# A nanobody interface on flagellar protein FliT

The target was FliT, a flagellar protein from a Gammaproteobacteria bacterium. Its site comprised a largely hydrophobic helical face and an adjoining loop.

Target sequence: MSYSEPLWSKVIMMTDKMLDHARQEHWPDVTVIESQRQVLIKQCFDSSTALSALATVRDNIMQVMRVDKEISQLCEKKRASIAIDLNGQRHSRKACQSYQQCG

Starting binder, a 120-residue nanobody (VHH): QVQLVETGGGLVQAGGSLRLSCAASGNISSIILMGWFRQAPGKQRELVAAIFSIGIAGYADSVKGRFTISRDNTKGSVYLQMNSLKPEDTAVYYCAAKLDWRSLTEYDYWGRGTQVTVSS

Nothing here was measured: the structures were computed, and every binding outcome was inferred from them. Numbering runs sequentially along each chain rather than following an antibody scheme. Each round mutated the parent sequence, meaning the best design up to that point, and was compared with it.

## CDR3 and the target's 45–50 loop

Round 1 introduced R102D, which appeared neutral for predicted binding. The binder's R102, in CDR3, had no stable contact, and the aspartate only grazed target R58. Opposite charges can attract, but this pair probably met too loosely to matter. The parent sequence was retained.

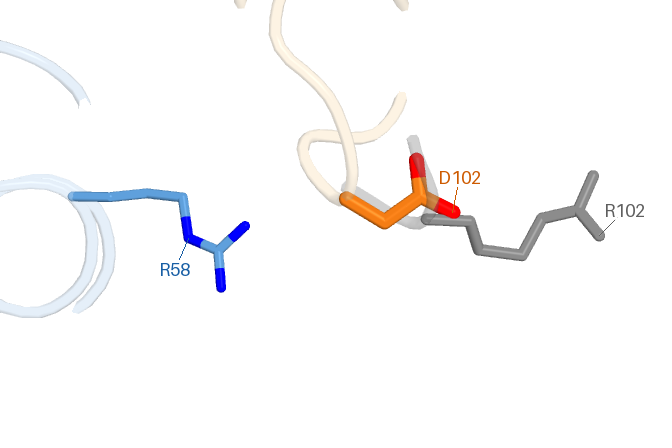
R102D near target R58, with the old side chain gray, the new one orange and target residues blue. Here and below, any dashes link polar atoms that lie close in one sampled model; some don't hold up in repeat predictions, and the text doesn't count them.

Once A57T was introduced in round 2, the modelled interaction persisted essentially unaltered, and the mutation was left behind. The CDR2 alanine had brushed target T49 and L54, and threonine added light contact with D46 and S47. Binder I56 gained packing against target L54, while binder G65 lost its backbone hydrogen bond with target S47.

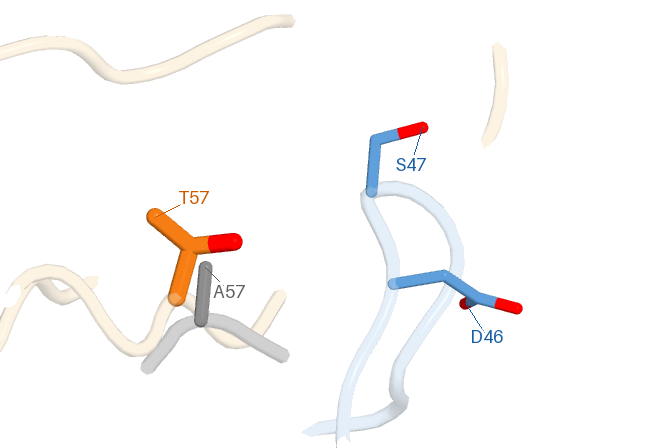
A57T beside target D46 and S47.

On the computed evidence, G58Y in round 3 was a large loss for binding. The CDR2 glycine had lain close to target T49, A50, L51 and L54, and with tyrosine the binder could not be placed reliably. Glycine has no side chain, so the likely explanation was a lack of room for the ring.

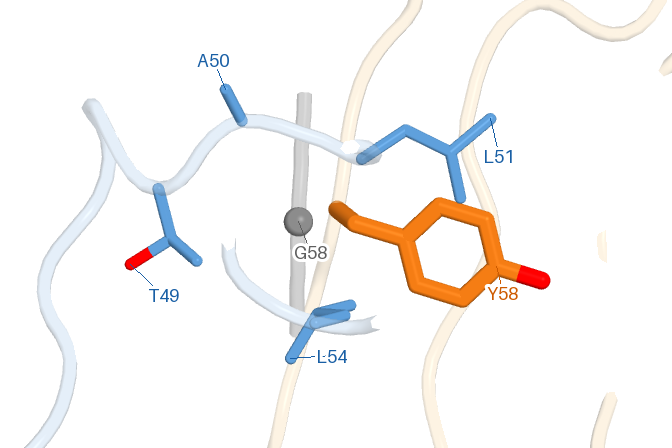
G58Y with target T49, A50, L51 and L54.

In round 4, W101L yielded a binder predicted to be equivalent to the parent sequence, which stayed in place. Both tryptophan and leucine rested against target R58 and M62 from CDR3. A smaller hydrophobic side chain apparently sufficed to cover the methionine and the aliphatic stem of the arginine.

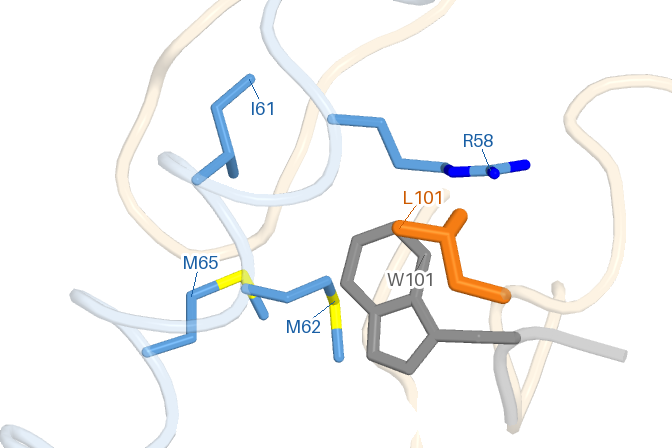
W101L with target R58, I61, M62 and M65.

## CDR2 and the helical face

With I54F in place in round 5, the binder was predicted to underperform the parent sequence by a wide margin. The CDR2 isoleucine had sat against target V64 and M65, whereas phenylalanine met F45 and I61 in a shifted pose. New contacts formed, but binder I32 and F52 both lost target M65, and F52 also lost I61. The ring seemed too bulky for the original arrangement.

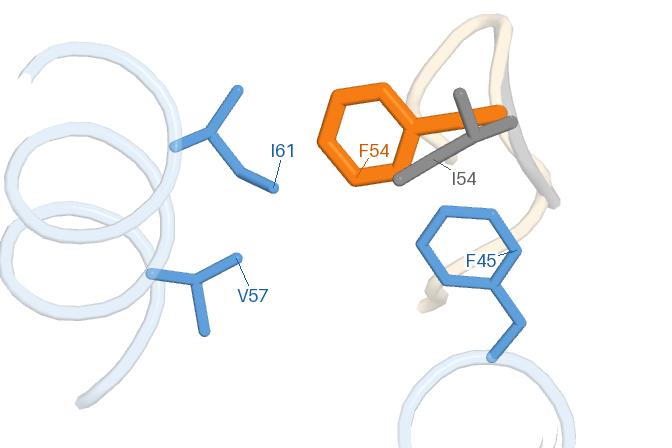
I54F with target F45, V57 and I61, the old binder overlaid on the new pose.

The I32Y/A50G/A57G combination of round 6 reduced predicted affinity. In CDR1, tyrosine kept the isoleucine's contact with target M65. In CDR2, G50 no longer reached target L54, and G57 added a faint contact with target F45. Target R58 traded binder W101 for L104 as a partner. The glycines may have loosened CDR2, but no single mutation could be blamed.

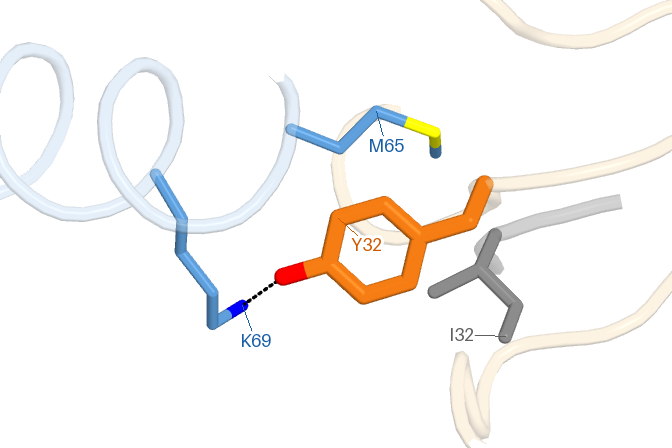
I32Y beside target M65 and K69.

In round 7, I28T/F52D/Y59D appeared to compromise predicted binding severely, leaving no dependable model of the complex. Binder I28 had made no lasting contact. F52 had covered target L54, I61 and M65, while Y59 had leaned on target S47 and formed backbone hydrogen bonds with T49 and L51. Burying a charge on the hydrophobic patch was a plausible cost, though the mutations were not separated.

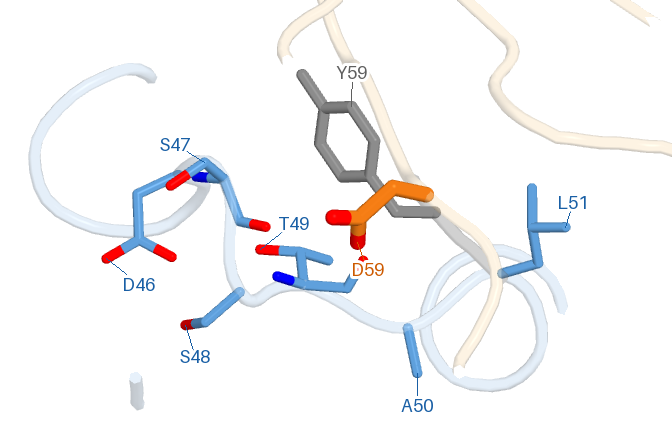
Y59D with target D46 through L51, the variant overlaid on the earlier design's pose.

Once I32N/A57T/G58L was introduced in round 8, the modelled interaction weakened sharply and the binder's placement became uncertain. Asparagine removed a hydrophobic partner of target M65, and leucine added bulk where the glycine had approached the target loop. Since A57T alone had been neutral, suspicion fell on the other mutations.

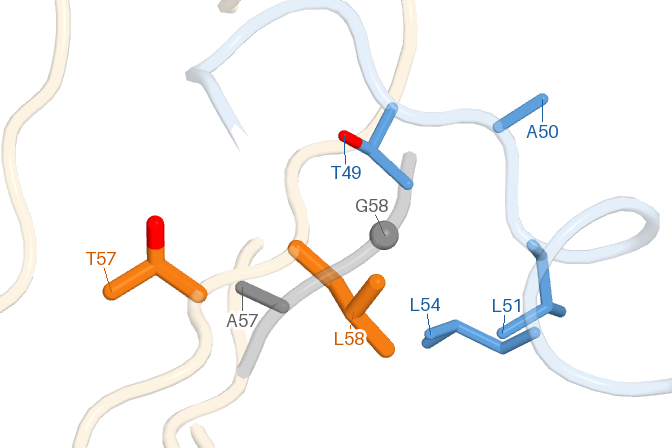
G58L and A57T with target T49, A50, L51 and L54.

By the predictions, F52L in round 9 was a gain for binding, and the variant became the parent sequence. Leucine kept the phenylalanine's contacts with target I61 and M65 but gave up L54. Binder W101 now reached target I61, while binder G65 lost its backbone bond with target S47. The smaller side chain may have let CDR3 settle closer to the helix.

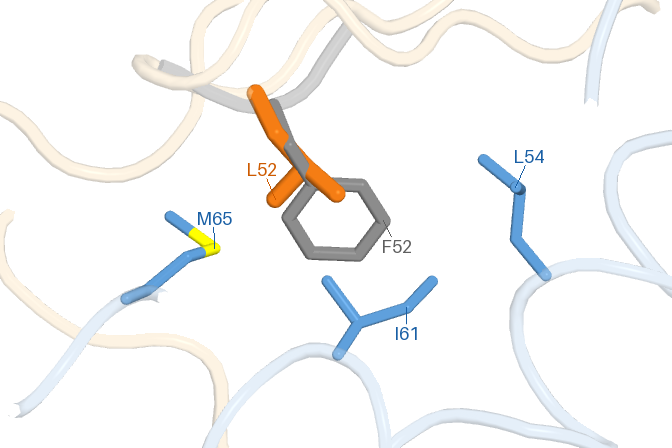
F52L with target L54, I61 and M65.

## The surface around target L54

In round 10, L104F yielded a binder predicted to be tighter, and it was carried forward alongside F52L. The CDR3 leucine had covered target L51, and phenylalanine spanned both L51 and L54. Binder I56 also gained target L54, and the bond between binder G65 and target S47 returned. The broad ring plausibly suited these neighboring leucines, one of which position 52 had just vacated.

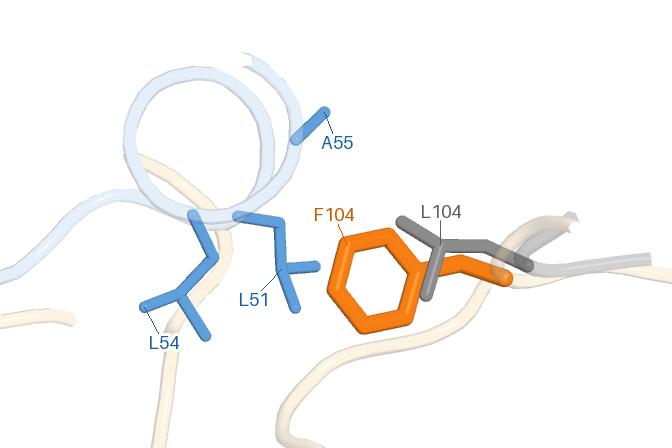
L104F with target L51, L54 and A55.

With the reversion L52F in place in round 11, the binder fell far short of the parent sequence in the predictions. Leucine had by then rested mainly on target M65, and phenylalanine again reached L54 and I61 as well. However, binder I54 lost target I41, binder I56 lost target L54, and binder W101 lost its backbone hydrogen bond to target R58. The ring apparently gained contact at its neighbors' expense, perhaps more so with F104 present.

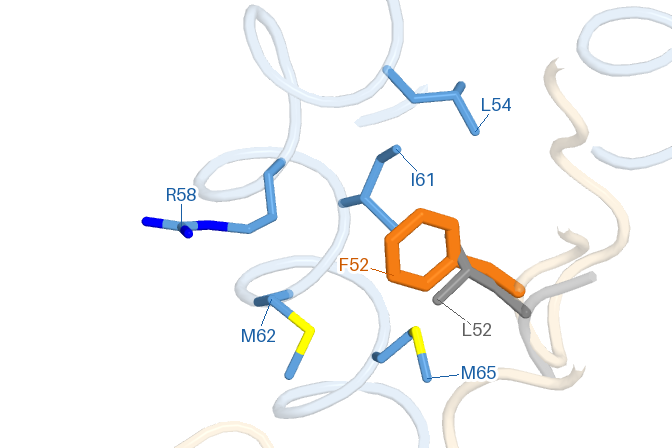
L52F with target L54, R58, I61, M62 and M65.

The R102D substitution, tried on the updated parent sequence in round 12, was neutral with respect to predicted affinity and was not kept. Arginine and aspartate each only skimmed target R58, again suggesting that charge mattered little at this edge.

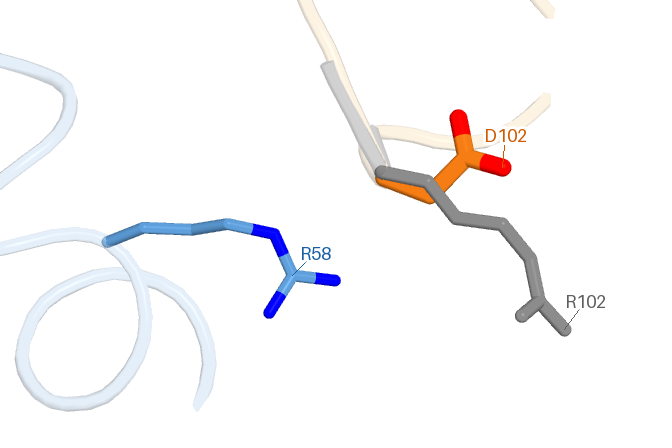
R102D next to target R58.

In round 13, I56N appeared to compromise predicted binding badly. The CDR2 isoleucine had nestled among target W8, I41, F45, L54 and I61, and asparagine gave no trustworthy binding pose. Although similar in size, its amide would probably have shed water without finding good hydrogen-bond partners in this nonpolar pocket.

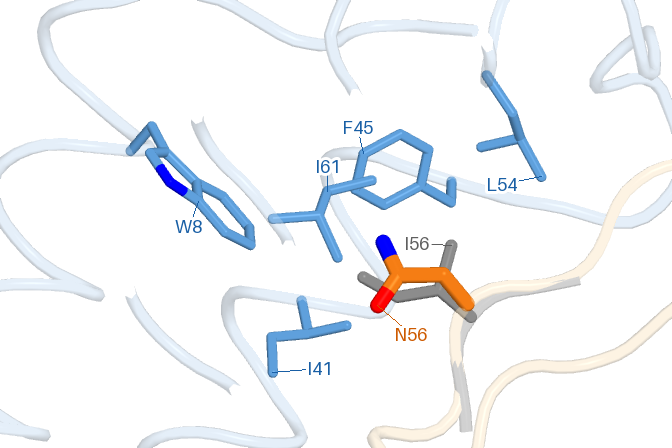
I56N with target W8, I41, F45, L54 and I61, the variant overlaid on the earlier design's pose.

## The loop backbone and adjoining helices

Once A57T/G58L/R102E was introduced in round 14, the computed interaction weakened greatly. Binder T57 only brushed target T49, and E102 remained marginal to target R58. Binder L58 pressed against target T49, L51 and L54, and binder K64 and W101 gained contacts. However, binder Y59 lost its backbone bonds with target T49 and L51, and binder I56 lost target W8. Leucine may have wedged the backbones apart, consistent with the earlier replacements of this glycine, though it was never tested alone.

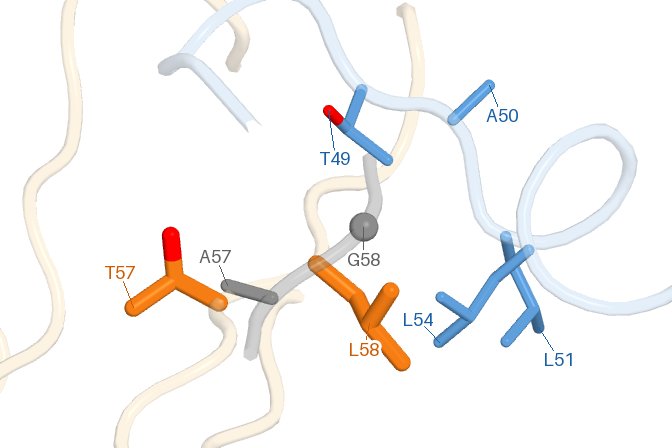
G58L and A57T beside target T49, A50, L51 and L54.

In the modelling, W101D in round 15 was a major loss for binding, and no convincing complex emerged. The binder's tryptophan had lain across target R58, I61 and M62, with a backbone hydrogen bond to R58. Given that leucine had been tolerated earlier, the position seemed to need hydrophobic surface more than a charge complementary to the arginine.

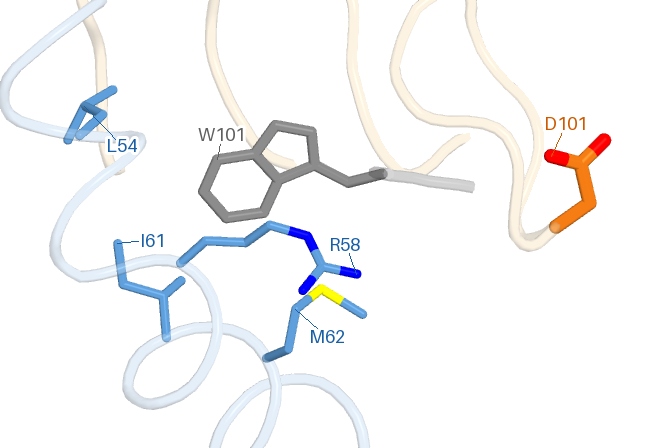
W101D with target L54, R58, I61 and M62, the variant overlaid on the earlier design's pose.

In round 16, Y59H yielded a binder with about the same predicted affinity, so the parent sequence stood. Histidine preserved the backbone bonds with target T49 and L51, and replaced the tyrosine's packing against target S47 with a hydrogen bond to that residue's backbone. Binder I56 lost target W8, and binder G65 lost its bond with S47. The main-chain pairing probably mattered more than the choice of ring.

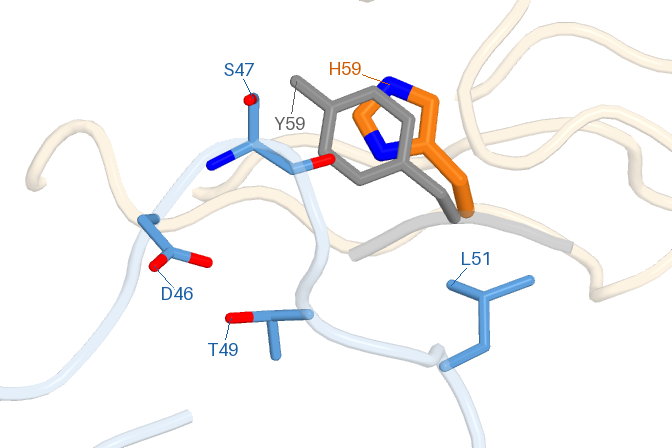
Y59H with target D46, S47, T49 and L51.

With I56V in place in round 17, the binder matched the parent sequence in the predictions and was not adopted. Valine held target F45 and L54 but no longer packed against W8, I41 or I61. Binder I54 exchanged target I41 for D68. Set against the asparagine result, this suggested that the pocket required nonpolar character more than complete filling.

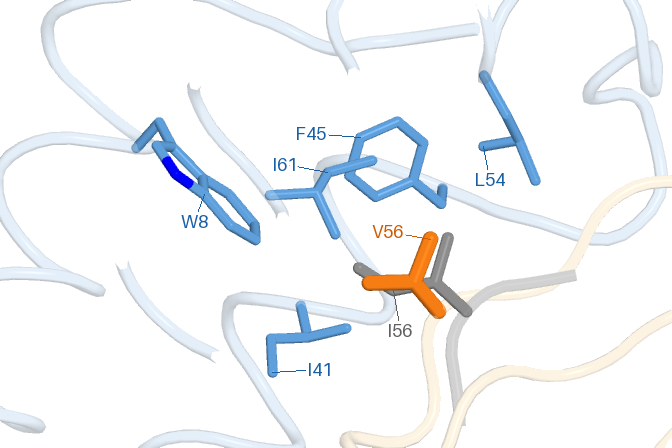
I56V with target W8, I41, F45, L54 and I61.

The A57T/Y59H/K98A combination of round 18 enhanced predicted affinity and became the parent sequence. Binder T57 added a light touch on target S47, while H59 gave up packing there but kept the backbone pairing. Position 98 in CDR3 had no persistent target contact as either lysine or alanine. Binder I32 gained target M62 and W101 gained M65, whereas binder I54 lost target I41 and V64, and I56 lost W8. These contacts did not clearly explain the gain. A57T and Y59H had each been neutral alone, and K98A was never isolated, so the credit belonged to the set.

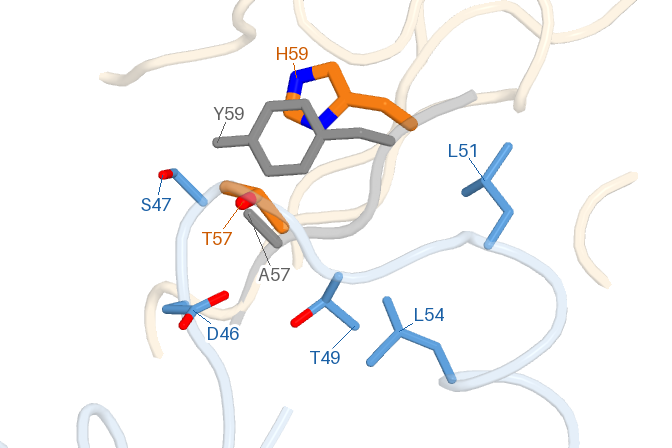
Y59H and A57T with target D46, S47, T49, L51 and L54.

In round 19, A50G/I54R/L99G appeared to compromise predicted binding heavily, with no reliable pose for the variant. Binder A50 had grazed target L51, binder I54 had rested on target M65, and binder L99 had lacked a regular partner. A long, charged arginine may have fitted poorly against the methionine, and the glycines may have loosened the CDRs, but these effects could not be disentangled.

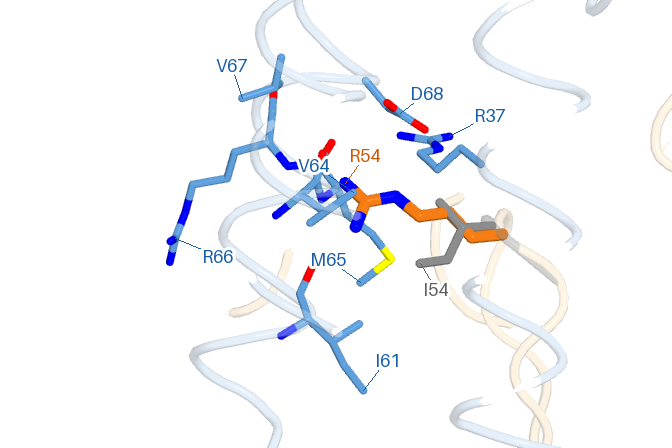
I54R with target R37, I61 and V64 through D68, the variant overlaid on the earlier design's pose.

## The interface as a whole

The best design came from round 18 and carried F52L/A57T/Y59H/K98A/L104F. It was predicted to bind far better than the starting nanobody, with a confidently modelled interface.

Final sequence: QVQLVETGGGLVQAGGSLRLSCAASGNISSIILMGWFRQAPGKQRELVAAILSIGITGHADSVKGRFTISRDNTKGSVYLQMNSLKPEDTAVYYCAAALDWRSFTEYDYWGRGTQVTVSS

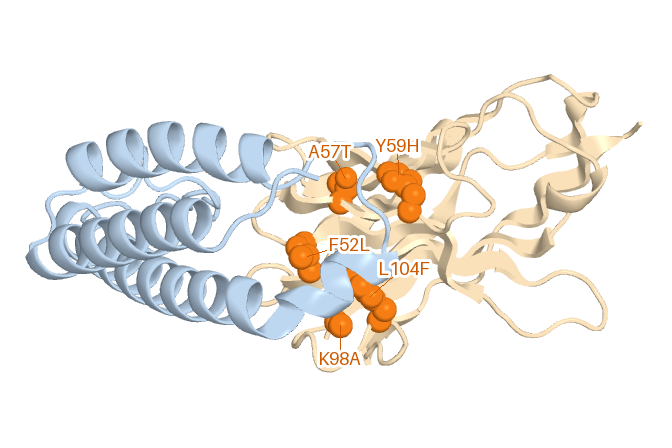
The final complex, with the target pale blue, the binder pale orange and side chains that differ from the start as orange spheres.

The predictions favored hydrophobic side chains sized to each part of the FliT face. On the binder, that meant leucine at 52 against target I61 and M65, isoleucine at 54 against M65, and isoleucine or valine at 56 against target F45 and L54. In CDR3, they favored phenylalanine at 104 over target L51 and L54, and tryptophan at 101 along target R58 and M62, where leucine also served in the starting design.

At the target loop, the models favored backbone pairing of binder position 59, as tyrosine or histidine, with T49 and L51, and glycine next door at binder position 58. They disfavored bulk at that glycine, phenylalanine at binder positions 52 or 54, asparagine at 56 and aspartate at 101. Reversing the charge at binder position 102 brought no predicted benefit.